Recognition of a Mor transcription activator domain-containing protein by a minibinder

A phenylalanine ends the target chain, offering an aromatic ring and backbone hydrogen-bonding groups in a site otherwise rich in lysine and arginine. The target is a Mor transcription activator domain-containing protein from unclassified Desulfobacteraceae, possibly a single domain of it, and the binder is a helical protein of 71 residues. The structures here are computed, and every reported effect on binding comes from calculation rather than experiment.

Target sequence: MQKKFSDKHGKDTVLNECIRDEILKAAQDNRLSCVIAFQIAEKLGVLPSELGKTLDLMDFRLNQCQMGLFGYSPDKKIVKAEEPAPEIREAILSASEDGRISCNTAWDIAARFNIPKITVSNACEGMKIRIKPCQLGAF

Starting binder: QPLFTYDELLDELYRELAREAPEEAERLYREMRRRRRRRSFEDVYDAFYDAMVDSGAEKSEDFYDLARLLN

Structure prediction before any mutation:
Amino acid sequence: MQKKFSDKHGKDTVLNECIRDEILKAAQDNRLSCVIAFQIAEKLGVLPSELGKTLDLMDFRLNQCQMGLFGYSPDKKIVKAEEPAPEIREAILSASEDGRISCNTAWDIAARFNIPKITVSNACEGMKIRIKPCQLGAF
Amino acid sequence: QPLFTYDELLDELYRELAREAPEEAERLYREMRRRRRRRSFEDVYDAFYDAMVDSGAEKSEDFYDLARLLN
Repeated sequence: MQKKFSDKHGKDTVLNECIRDEILKAAQDNRLSCVIAFQIAEKLGVLPSELGKTLDLMDFRLNQCQMGLFGYSPDKKIVKAEEPAPEIREAILSASEDGRISCNTAWDIAARFNIPKITVSNACEGMKIRIKPCQLGAF
Repeated sequence: QPLFTYDELLDELYRELAREAPEEAERLYREMRRRRRRRSFEDVYDAFYDAMVDSGAEKSEDFYDLARLLN
């Protein structure tokens, strides 16, 4: 690809060196899992979006999305739900705006109903409701 | 400053869908090219996302990279 993730940010954007150093310690092949990204953010007391910005500036990739949407190649995790449970379907519809719910909202729904995050993703896929934005900015 | 022109984004999305659903990719590409049906970058991406779901096409790392670049 011709474009870099760092191109998303202004040329004067300052890279957070503490976040970069933690990413470098944990990353493999310039890739970092979603779980580890959140662990670094919690450890440093920074917002997940600051983690995502630093990954962009380093041109590093995310993998193993906790919603199952990407980062498992060649494996495919999502299996769209043809008939989501009515209460899950209603919660997703109620939270959606313009056919979208945020990753953060999807996590909240999963927690509220005591179901795996990927179950919410499967329901969204079947309902044609896009999950965005990613808390780390990956989608 | 957007990282893509409309036509650049459309070409990238076309290539991703066409790997597994070339007839659907061509149909959607032509639809999105029409001037009076021009849509936001996000709407174009979402249309291709839905088409990939409907056709069962695999959403590659490159496909998700496009979403990330649009953010």

The binder's third helix sets E42, D46 and D54 against the target's K132, R100, R130 and K128. Its fourth helix meets the target's N-terminal residues and the terminal phenylalanine, F139. Each variant is built on and compared with the parent, the best design so far, which is initially the starting binder.

In the first variant, F4Y+N71L renders the binder less sticky toward the target in the prediction. Binder Y4 keeps the packing on target K3 and adds M1. At the binder's other end, N71 donates or accepts a hydrogen bond at the backbone of target F139, whereas leucine only rests on G137. Losing that polar link is a plausible cost, though the replacements are not tested separately. The parent is kept.

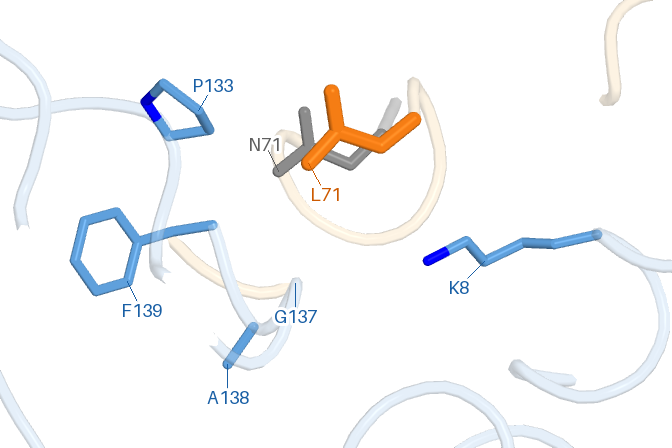
N71L near target G137, A138 and F139, with the old side chain gray, the new one orange and target residues blue. In every panel, a dashed line is a polar contact in that particular model; some don't hold up in repeat predictions, and the text doesn't count them.

Once E58W+R68F is made, the modelled interaction is severely undermined, and the binder has no reliable placement. In the parent, binder E58 lies against target K76. Binder R68 packs on target F5 and A138, forms a salt bridge with D56, and hydrogen-bonds with the backbone of F60 and, through backbone, with K8, despite that lysine's like charge. Phenylalanine offers a surface for packing but has no charge or side-chain donors, which may explain the loss.

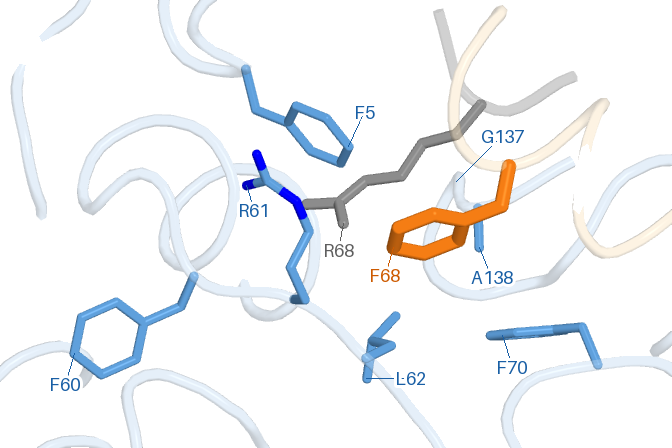
R68F among target F5, F60, R61 and A138.

The R37G+V53R change is predicted to be about neutral for binding, so the parent stays. Binder position 37 has no lasting target contact in either form. Binder V53 packs on target E125, while arginine lies against K128 instead. The binder's E58 and Y64 also lose their packing on target K76 and L69, and K59 loses its salt bridge to E125. The contacts do not explain why this costs so little.

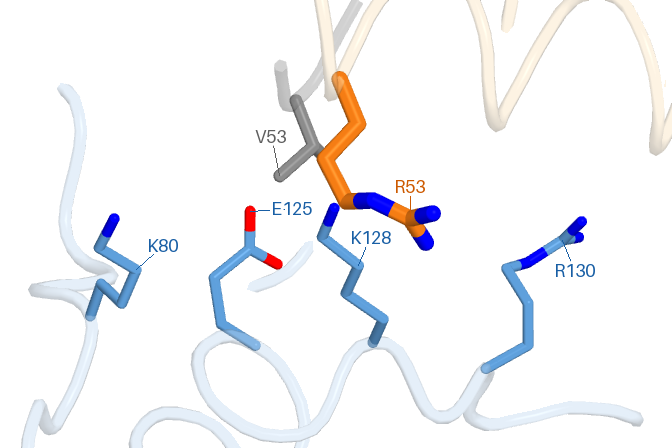
V53R near target E125, K128 and R130.

Y45F+A67G makes the binder less sticky by calculation. Neither ring at binder position 45 touches the target consistently, but the methyl group of binder A67 packs on target F139, and glycine gives that up. Glycine also tends to destabilize helices, so it is the likelier culprit.

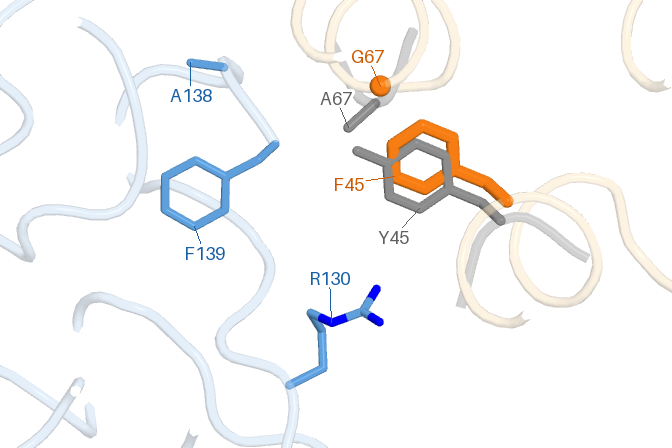
A67G and Y45F with target R130, A138 and F139.

With E58D+L69I, the predicted interaction weakens. Binder D58 stays against target K76 and even gains a salt bridge to it. Binder L69 covers target M1, K3 and F5, whereas isoleucine exchanges M1 for K4, and the bridge from binder E8 to target K3 disappears. Branching close to the backbone may disturb the fit of the target's N-terminal segment by more than the new ion pair repays.

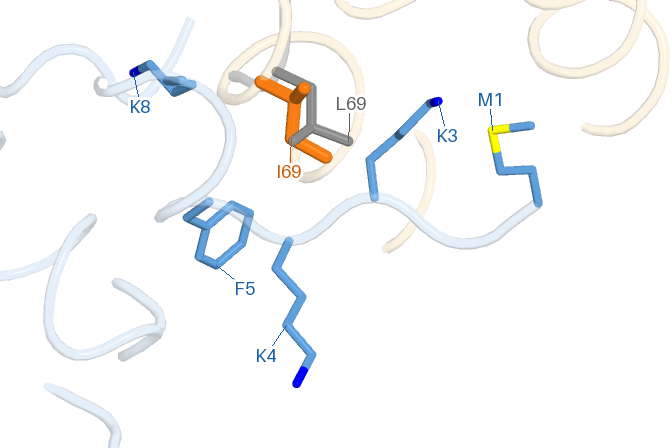
L69I beside target M1, K3, K4 and F5.

The D54E+R68P change badly hurts computed binding and leaves the binder's position uncertain. Glutamate retains the charge with which binder D54 pairs with target K128. Proline removes the arginine's reach toward target D56 and F60 and lacks the amide hydrogen a helix needs, making it the more suspect replacement.

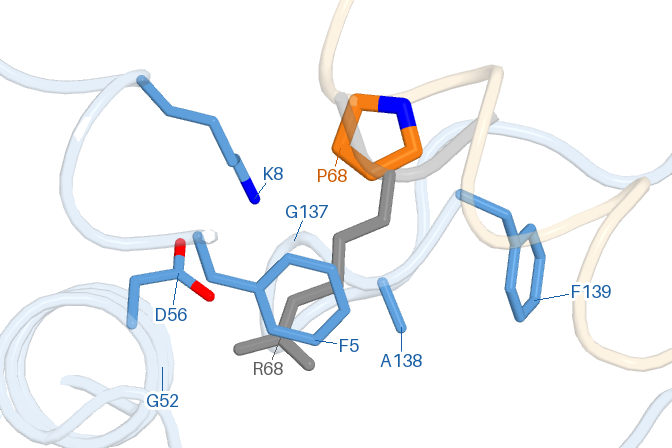
R68P near target F5, K8, D56 and A138.

D43A+R68E yields a binder predicted to be far less sticky, again without a dependable arrangement on the target. Binder D43 only grazes target R100 in the parent, so alanine has little contact to lose. Glutamate at binder position 68 might suit nearby target K8, but it would present a negative charge to D56, the arginine's partner.

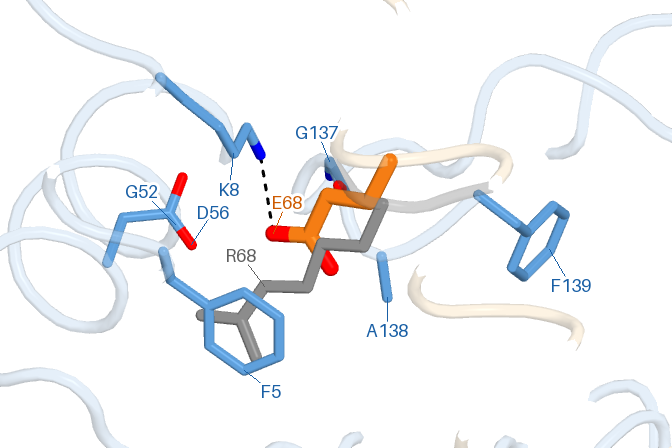
R68E near target F5, K8 and D56.

Once E8D+E58K is made, the modelled interaction is undermined. Binder D8, one methylene shorter than glutamate, no longer bridges to target K3. Binder K58 leaves target K76 and just brushes P74, as might be expected of a lysine placed beside another. Either loss could contribute.

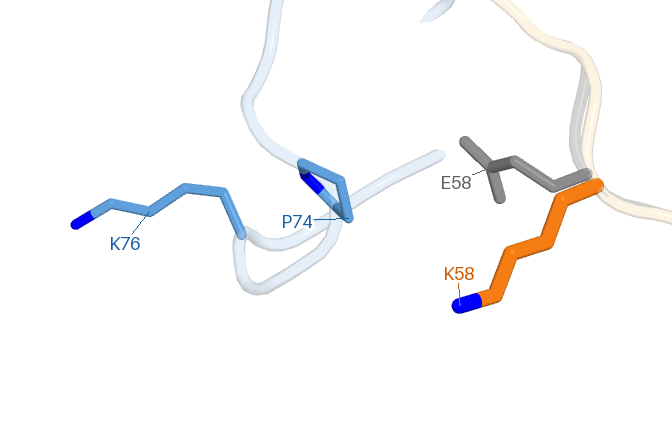
E58K with target P74 and K76.

The E58Y+L66Q change is strongly unfavorable for predicted binding, and no trustworthy complex emerges. The parent rests E58 on target K76 and L66 on target M1. A bulky ring may fit poorly in the binder's loop, and polar glutamine is a poorer partner for methionine, but without new contacts to inspect these remain conjectures.

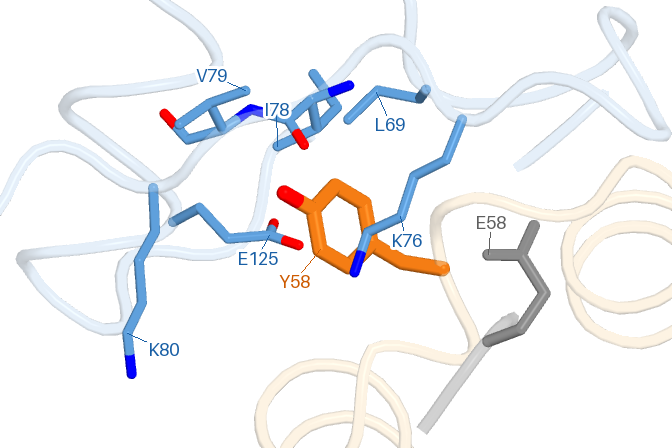
E58Y laid onto the parent's pose, near target L69, K76 and K80.

In the next variant, E42Y+R68W renders the binder much less sticky in the model, with its placement unresolved. Tyrosine removes the charge by which binder E42 pairs with target K132. Tryptophan at binder position 68 has a hydrogen-bond donor, but it is rigid and neutral and cannot reproduce the salt bridge to target D56.

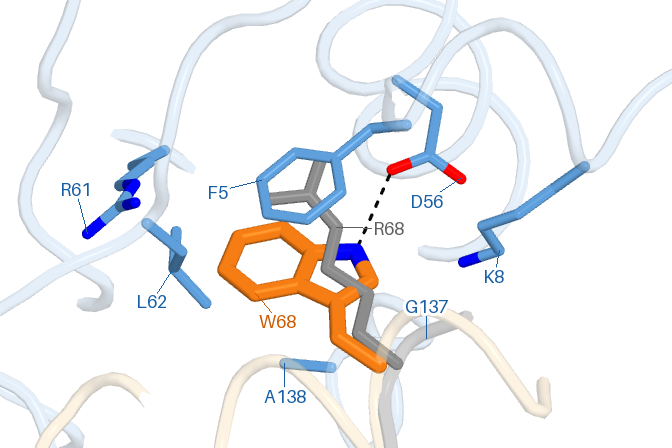
R68W among target F5, K8, D56 and A138.

With E61R+A67F, the computed interaction is greatly weakened. Binder E61 bridges to target R31 and R61; the incoming arginine packs on target R61 but brings positive charge close to both. Binder F67 merely skims target A138 instead of packing on F139, and binder N71 loses its hydrogen bond to F139. Repulsion and crowding probably add together.

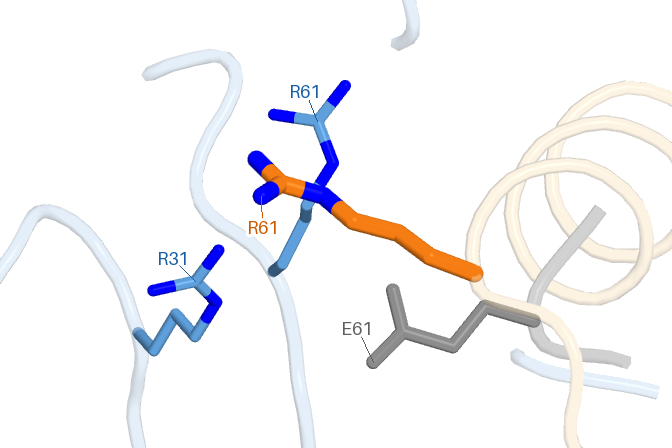
E61R facing target R31 and R61.

The Y49Q+K59R change helps predicted binding, and this variant becomes the parent. Binder Y49 hydrogen-bonds to target E125 and packs on R130, whereas glutamine scarcely reaches R130. Binder R59 keeps the lysine's salt bridge to E125. Its guanidinium group may engage that carboxylate more favorably, although the contacts alone do not account for the gain. In this parent, binder E42 pairs with target R100, and binder N71 also bonds to the backbone of G137.

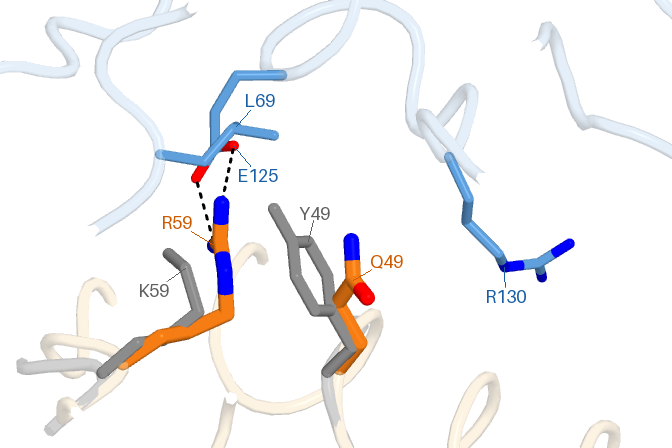
Y49Q and K59R with target L69, E125 and R130.

E61V+R68F leaves the binder far less sticky by prediction, and no convincing bound arrangement is found. Valine cannot maintain the bridge from binder E61 to target R31, and phenylalanine again strips binder position 68 of its polar groups. Large losses with different companion replacements strengthen the suspicion that the arginine matters.

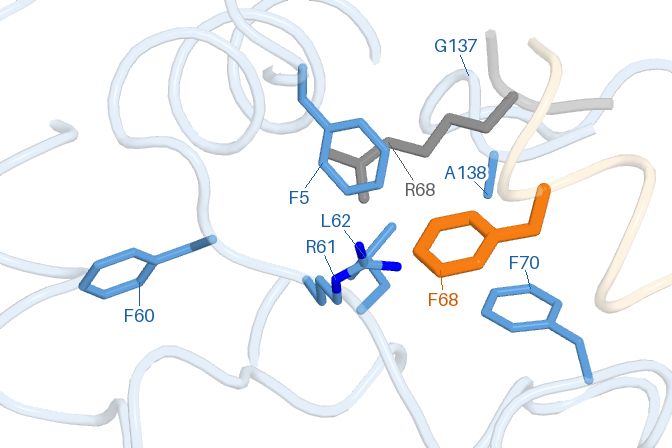
R68F near target F5, F60, F70 and A138.

Once L3Q+Y64Q is made, the modelled interaction is undermined. Binder L3 packs on target D7 and K8 and has a backbone hydrogen bond with K3; glutamine keeps only a faint contact with D7. Binder Y64 spans target L69, F70 and F139, while glutamine retains F70 alone. The binder shifts, its N71 coming to rest on F139 as its E42 and D54 lose contacts with R100 and K128. The lost nonpolar surface may be needed to hold it in register.

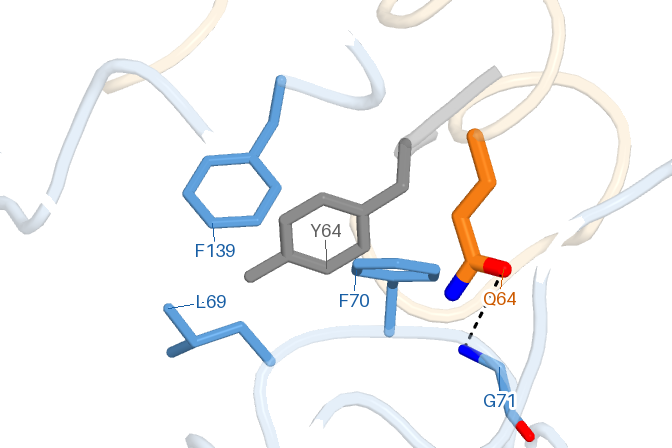
Y64Q beside target L69, F70 and F139.

The R68Y+N71T change sharply hurts computed binding, leaving the complex poorly defined. A tyrosine hydroxyl cannot supply the charge that binder R68 offers target D56. Threonine is shorter than binder N71 and may not reach the backbone of target G137 and F139.

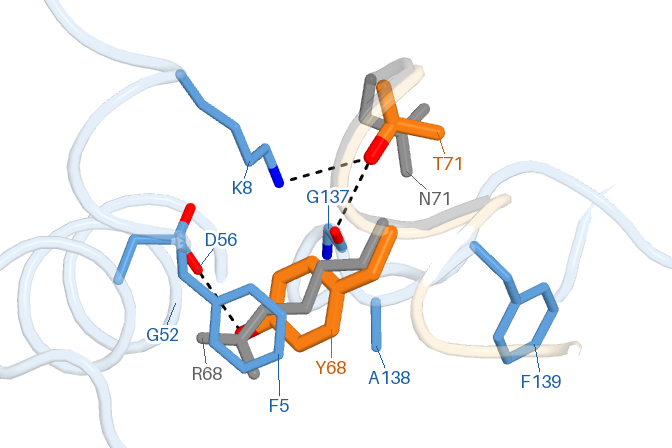
R68Y and N71T near target D56, G137, A138 and F139.

E42Q+E61F makes the binder much less sticky in the calculation. Binder Q42 only brushes target R100 and K132, giving up the bridge to R100. Binder F61 packs on target R61 and D75 but forfeits the bridge to R31. The contacts of binder D54 and N71 also thin out. New packing apparently fails to compensate for removing acids from this basic surface.

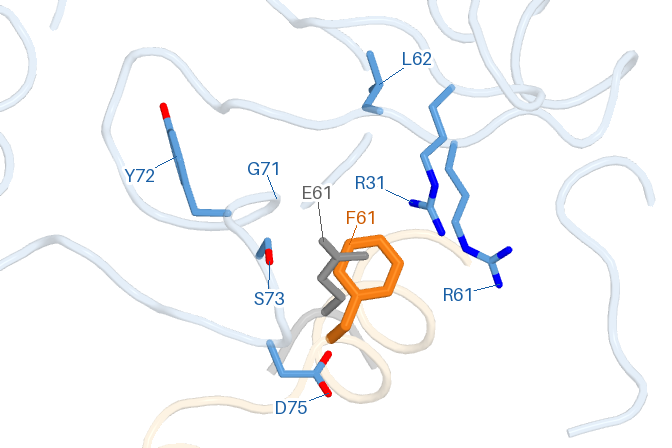
E61F near target R31, R61 and D75.

With Q49Y+D62I, the predicted interaction is strengthened, and the variant is adopted as parent. Restoring tyrosine at binder position 49 restores packing on target R130, though not the earlier hydrogen bond to E125. Binder D62 is in marginal contact with target M1, and isoleucine has no persistent partner. The ring lying against arginine is the visible gain; any contribution from isoleucine is presumably indirect.

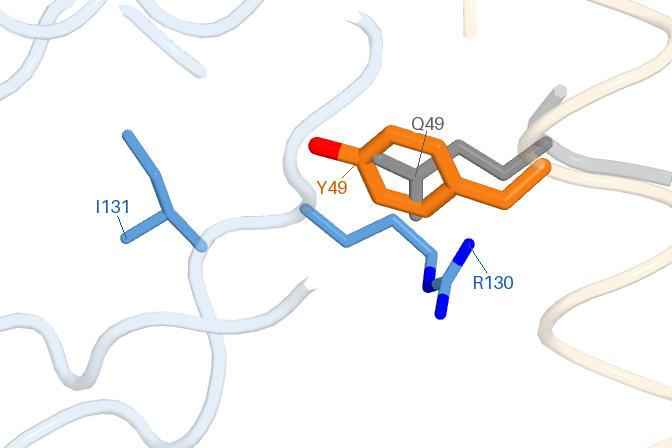
Q49Y beside target R130 and I131.

The V53R+E58P change hurts modelled binding. Binder P58 still rests on target K76. Binder R53 packs on target E125 and K128 but brings its charge near R130, and binder D50 and D54 lose their packing on K128. Since V53R appears earlier in a neutral variant, the cost may lie with the proline or with the arginine's setting in this parent.

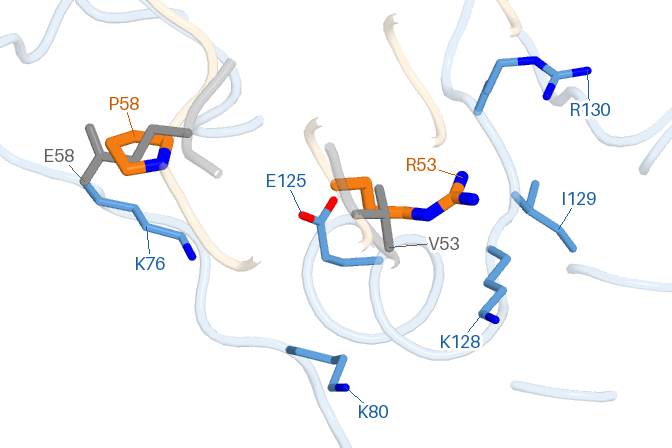
V53R and E58P with target K76, E125, K128 and R130.

E20R+L66I renders the binder far less sticky in the prediction. Binder position 20 makes no sustained target contact with either residue. Binder I66 loses the leucine's packing on target M1, and binder D50 and D54 again come away from K128. The shape of leucine may matter here, though the contacts only partly explain so large a loss, and the distant charge reversal cannot be excluded.

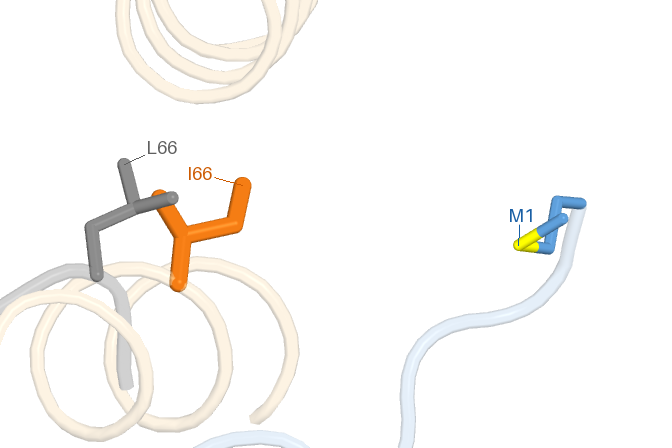
L66I near target M1.

The best design overall is the Q49Y+D62I variant. With position 49 back to tyrosine, it differs from the start only by K59R+D62I, yet it is predicted to bind far better, with a confidently modelled interface.

Final binder: QPLFTYDELLDELYRELAREAPEEAERLYREMRRRRRRRSFEDVYDAFYDAMVDSGAERSEIFYDLARLLN

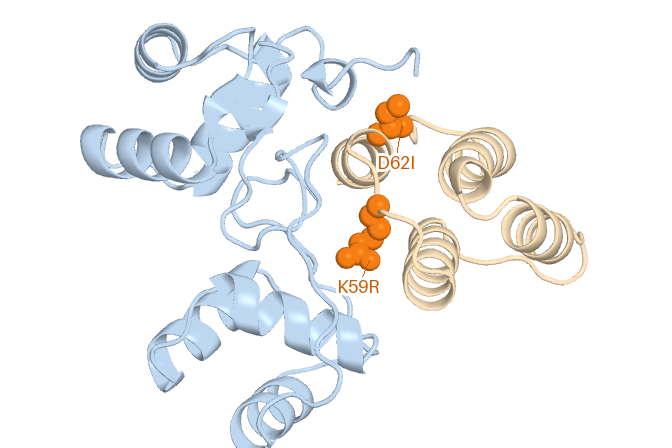
The whole final complex, with the target pale blue, the binder pale orange and side chains that differ from the start as orange spheres.

The predictions favor a binder that matches this target's charges and covers its nonpolar patches, although paired replacements make each individual assignment an inference. The clearest preference is for arginine at binder position 68, reaching target D56 and the F60 backbone while packing on F5 and A138. Every variant with an aromatic residue, proline or glutamate there loses a well-defined complex. Acids are favored at binder positions 8, 42 and 61, facing target K3, R100, and R31 with R61. Binder D46, D50, D54 and D65 extend this pattern in the final model, and no variant improves on E58 beside target K76. Opposite target E125, the favored designs carry R59.

For packing, the predictions favor binder Y49 on target R130, Y64 across target L69, F70 and F139, a small A67 against F139, and leucines at 3, 66 and 69 along the target's N-terminal segment. Binder N71 supplies hydrogen bonds to the backbone at the target's C-terminus, and I62 is retained without a direct role. The changes they disfavor are removing or reversing the paired charges, exchanging the contacting leucines for isoleucine or glutamine, and placing glycine or a bulky ring at position 67.